Engineer: The surface in question is a patch of helices, strand and loops on a KANL3/Tex30 alpha/beta hydrolase-like domain-containing protein from Actinomycetota.

The target sequence is: MREFAKQLQCETEQLVIGGRSMGGRMCTMAASDEIDPLKVLGVACIGYPLHPPKKPDQLRTAHFGNLHNPLLFISGARDEFGTPEELALAWKLLPNQPTVHMIEKGRHELRDADVQVALLVTQWLQNL

The starting binder, a nanobody, is: EVQLVESGGGLVQAGGSLRLSCVASGIDLSKGASAWYRQPPGNERDWVATIYGGVTIYADSVKGRFTVSRDNAKNTLYLQMNSLEPEDTATYYCWDSYSKIWGQGTLVTVSS

Analyst: All structures and outcomes here are computed predictions, with no binding measured. Numbering runs sequentially along each chain, without an antibody scheme, and mutations are always in the binder.

Engineer: I57L is in CDR2. The starting design has no reliable placement, so I57's contacts are unknown. Should this raise or lower binding?

Analyst: Raise it greatly, most likely. L57 rests against target W91, and this mutant becomes the incumbent, the best design so far. Leucine branches farther from the backbone, which may fit the tryptophan ring better.

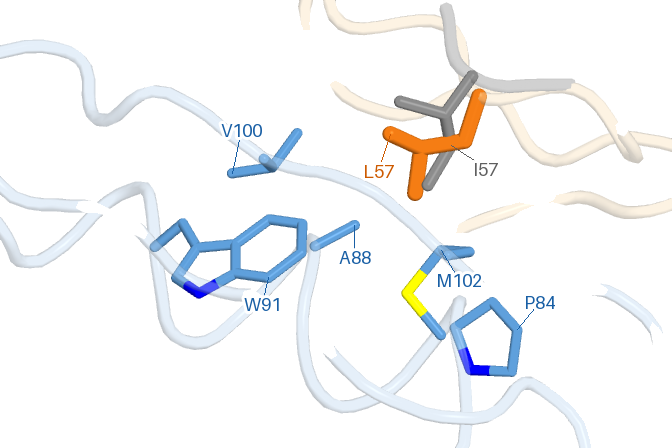
I57L, with the old side chain gray, the new one orange, and target residues, including A88, W91 and M102, blue. Each close-up shows one of several predicted models, with close polar atoms joined by dashes; a bond that most other predictions lack is treated as absent in the text.

Engineer: S34L changes a CDR1 serine with no consistent target contact. Does binding survive intact?

Analyst: Yes, it is predicted to be about the same, so the incumbent stays. Binder A33 gains contact with target L89, but L34 finds no lasting partner, which may explain the indifference.

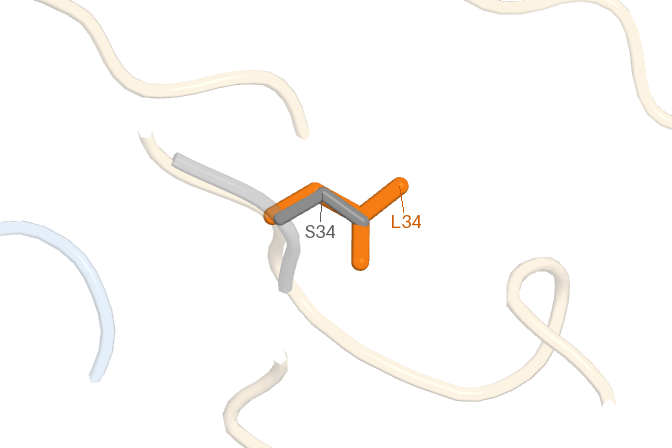
S34L, with no target residue near enough to draw.

Engineer: L57V shortens the residue touching target W91. Would this mutant bind more weakly than the incumbent, or more strongly?

Analyst: Far more weakly, the prediction says. The nanobody no longer settles in a definite position. Valine, like isoleucine, branches next to the backbone, so leucine's shape seems to matter beyond its greasiness.

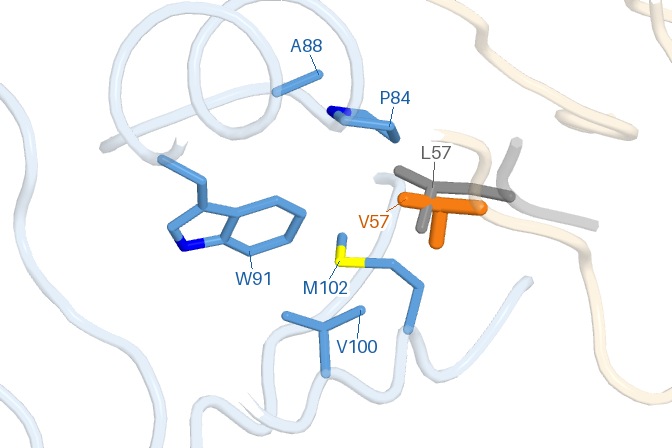
L57V near target A88, W91 and M102.

Engineer: A59F in CDR2 comes with S97D in CDR3. A59 touches target E104, and S97 touches target E85. Does the pair damage binding?

Analyst: It does; predicted binding suffers badly, and the placement becomes uncertain. Phenylalanine might crowd E104, or aspartate might repel E85, but their effects cannot be separated here.

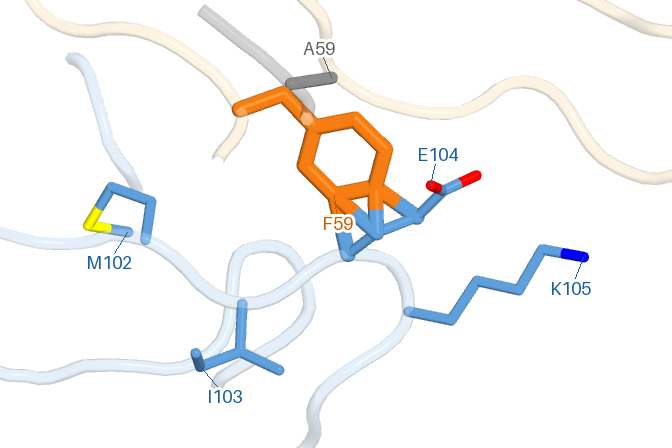
A59F near target M102, E104 and K105.

Engineer: A59Y alone replaces that alanine beside target E104. Is it enhancing, neutral or detrimental?

Analyst: Strongly detrimental to modelled affinity, with no convincing complex. Both mutants with a ring here fare poorly, suggesting little room against this target loop.

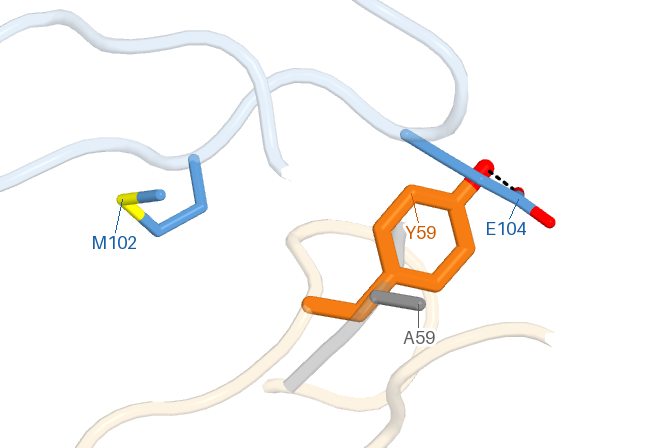
A59Y near target M102 and E104.

Engineer: W95Y and S97M change CDR3 residues that both lie against target E85. Would they raise binding or lower it?

Analyst: They are expected to lower it sharply. Both still touch E85, and M97 also reaches target E86 and L89. However, binder A35 loses its contact with E85, and binder T50 its hydrogen bond to it. The added reach may not repay a poorer fit around that glutamate.

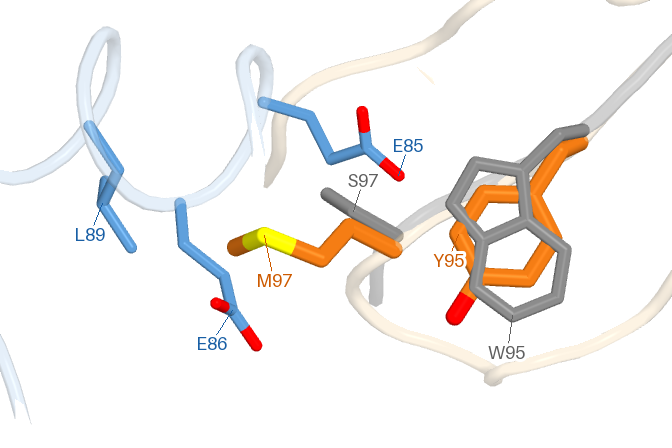
W95Y and S97M with target E85, E86 and L89.

Engineer: T50S and Y52F are in CDR2. T50 presses on and hydrogen-bonds to target E85, while Y52 covers target A88, L89 and K92. Does binding survive?

Analyst: No, computed binding weakens greatly, leaving no dependable arrangement. Threonine loses a methyl group and tyrosine a hydroxyl, and either loss could be responsible.

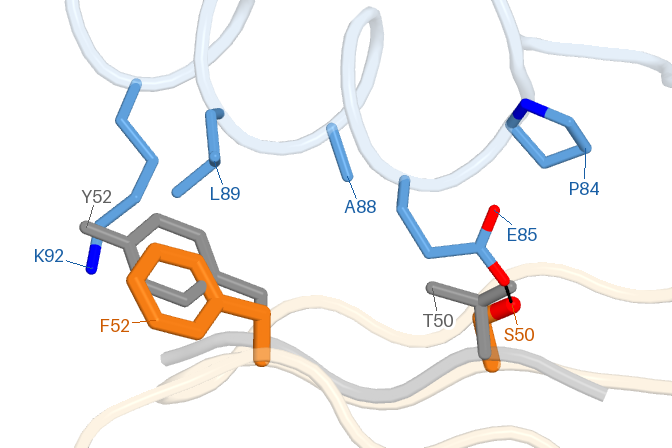
T50S and Y52F with target E85, A88, L89 and K92.

Engineer: A33Q in CDR1 accompanies T50Y. Both original residues touch target E85, with T50 donating its hydrogen bond. Weaker or stronger?

Analyst: Much weaker, by prediction, and without a clear docking position. Both replacements are larger, so crowding around E85 is plausible, as is loss of the hydrogen bond.

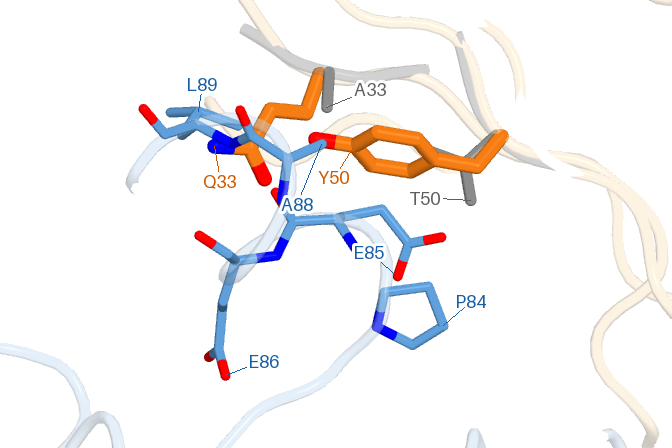
A33Q and T50Y laid onto the earlier design's pose, near target P84, E85 and L89.

Engineer: Y52S removes the ring covering target A88, L89 and K92. Does that damage binding?

Analyst: It doesn't; predicted binding is stable, and the incumbent keeps Y52. S52 retains only A88, while binder A33 picks up target L89 and binder T50 meets target P84. These gains may compensate, and the ring appears dispensable.

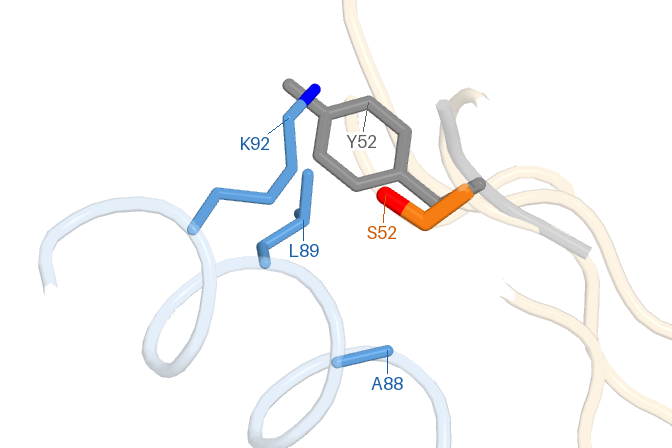
Y52S beside target A88, L89 and K92.

Engineer: How would you classify A33W with Y52M? The alanine touches target E85, and the tyrosine target A88, L89 and K92.

Analyst: Highly detrimental in the prediction, with no trustworthy binding geometry. Since position 52 tolerates serine, I suspect tryptophan's bulk at 33, though neither mutation is isolated.

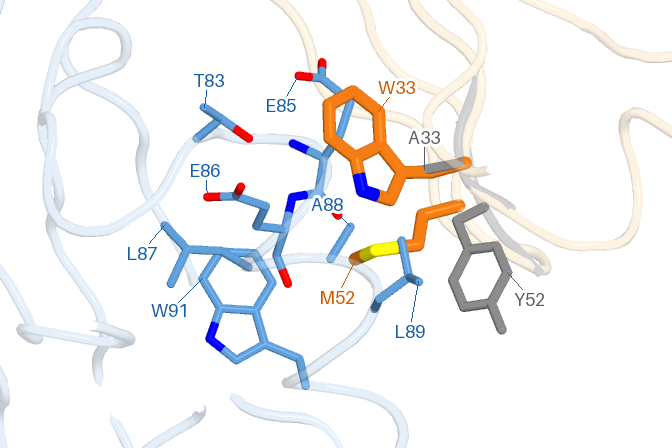
A33W and Y52M laid onto the earlier design's pose, near target E85, A88 and L89.

Engineer: T50S by itself keeps a hydroxyl where threonine hydrogen-bonds to target E85. Should binding rise or fall?

Analyst: It is expected to fall steeply, and the nanobody loses its defined placement. This mutation could therefore account for the earlier result with Y52F. Threonine's methyl probably supplies packing or holds the hydroxyl toward E85.

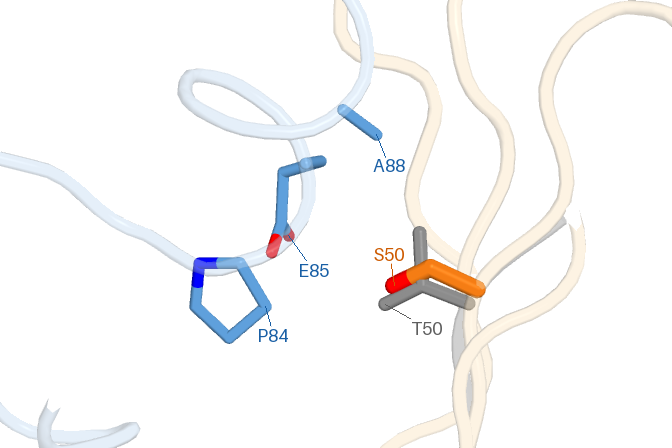
T50S beside target P84, E85 and A88.

Engineer: V55I enlarges a CDR2 residue that only grazes target K92. Does binding come through intact?

Analyst: Yes, and it is predicted to improve. I55 lies against target A88, W91 and K92, and binder T50 gains target P84. The extra carbon probably fills space along the helix. The incumbent now carries I57L and V55I.

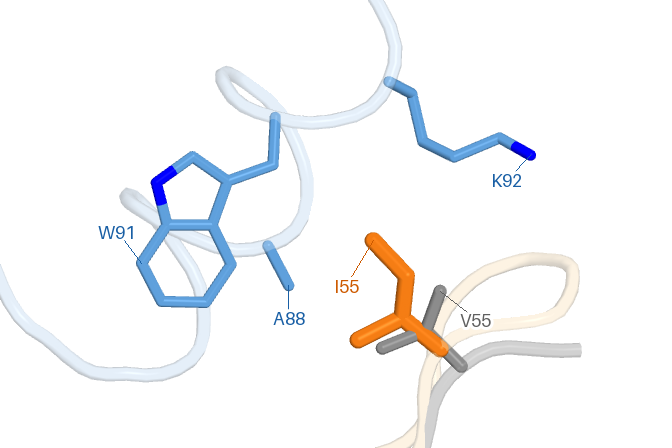
V55I beside target A88, W91 and K92.

Engineer: Take Y52I with I55D. Y52 touches target A88, L89 and K92, and I55 touches A88, W91 and K92. Is this mutant weaker or stronger?

Analyst: Weaker, as modelled. I52 keeps the tyrosine's partners, and D55 trades its packing for a salt bridge to K92. Binder L57 loses target W91, while binder T50 loses target P84 and the E85 hydrogen bond. A charge at 55 may disrupt the nonpolar patch, although I52 could contribute.

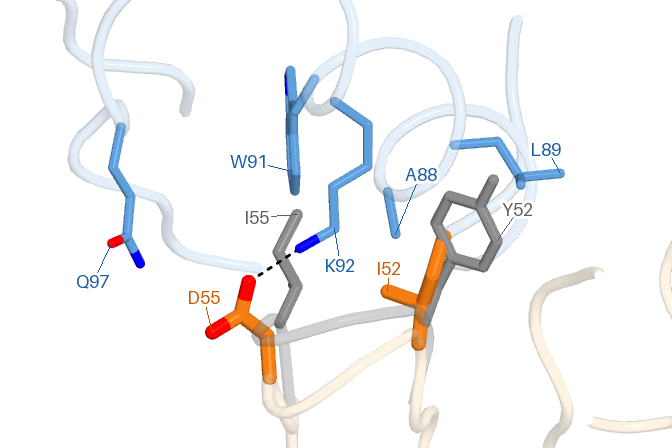
Y52I and I55D with target A88, L89, W91 and K92.

Engineer: S34L returns alongside G54D in CDR2. S34 has no regular partner, and G54 just brushes target K92. Is binding harmed?

Analyst: It isn't; predicted binding improves, and both mutations join the incumbent. D54 forms a salt bridge with K92, although binder I55 loses target W91. L34 still has no stable contact and was neutral alone on an earlier incumbent, so the charge pairing is the likelier cause.

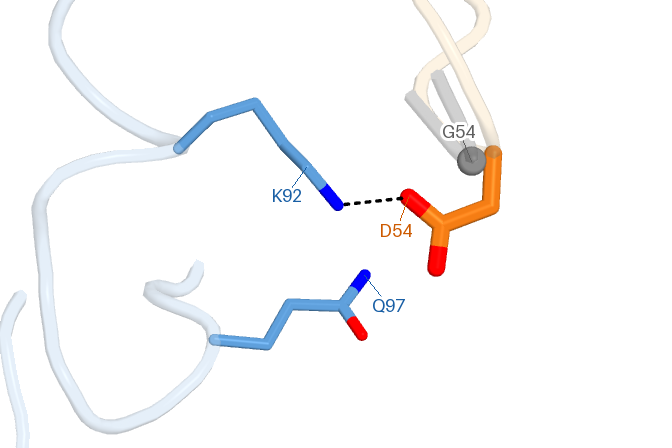
G54D near target K92 and Q97.

Engineer: A33K replaces an alanine now touching target E85 and L89. Enhancing, neutral or detrimental?

Analyst: Severely detrimental to computed affinity, with no settled complex. Lysine could in principle pair with E85, but every mutant enlarging position 33 fares badly, suggesting that space outweighs charge.

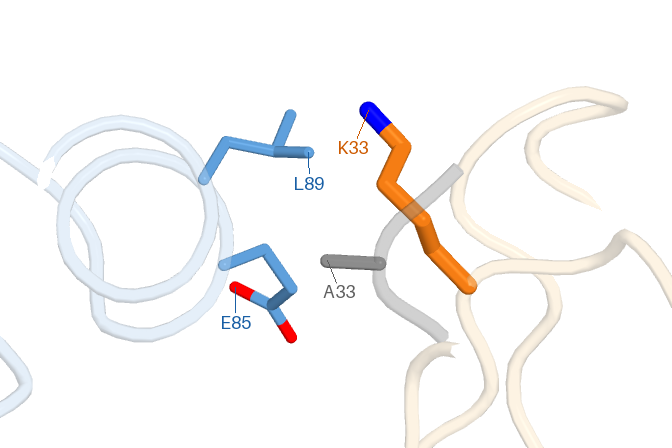
A33K beside target E85 and L89.

Engineer: D54Y and L57D replace the aspartate paired with target K92 and the leucine on target W91. Would binding go up or down?

Analyst: Far down, the prediction says, and no reliable placement remains. Tyrosine cannot form the salt bridge, and aspartate is a poor partner for tryptophan's face. Either or both may explain it.

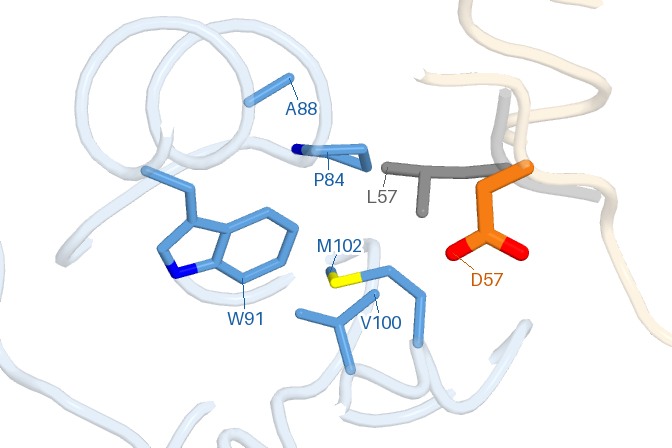
L57D near target A88, W91 and M102.

Engineer: Which design is best overall?

Analyst: The one carrying S34L, G54D, V55I and I57L. It is predicted to bind far better than the start, with a confidently modelled interface.

Its sequence is: EVQLVESGGGLVQAGGSLRLSCVASGIDLSKGALAWYRQPPGNERDWVATIYGDITLYADSVKGRFTVSRDNAKNTLYLQMNSLEPEDTATYYCWDSYSKIWGQGTLVTVSS

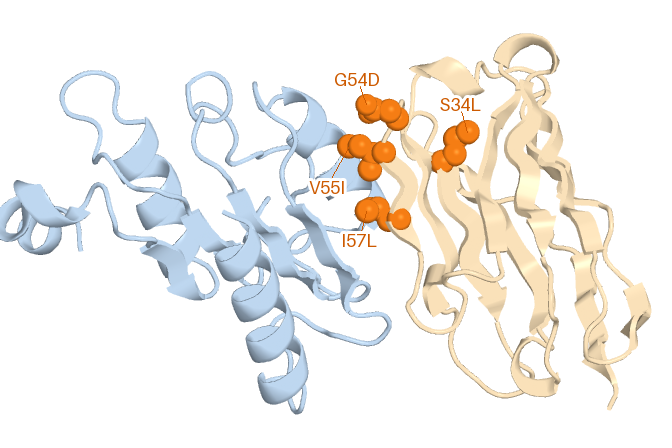
The whole final complex, with the target pale blue, the binder pale orange, and side chains differing from the start as orange spheres.

Engineer: What does this target want from a binder?

Analyst: The predictions favor a close fit around target E85. Binder T50 and framework Y37 hydrogen-bond to it, while A33, A35 and W95 surround it. Along the same helix, they favor leucine at binder position 57 against target W91, isoleucine at 55 against target A88 and K92, and aspartate at 54 to pair with K92. Positions 34 and 52 look more forgiving.

The framework also contributes, though no mutant tests these contacts. Binder E44 forms salt bridges with target R78 and R107, and binder D46 with target R78 and K105. Binder W47 covers target A77, P84 and M102, while binder D60 and S61 hydrogen-bond to target Q116 and E104, respectively.

The predictions argue against bulk at binder positions 33 and 59, serine at 50, and valine or isoleucine at 57. They also disfavor new contacts, even salt bridges, that come at the cost of the fit around target E85.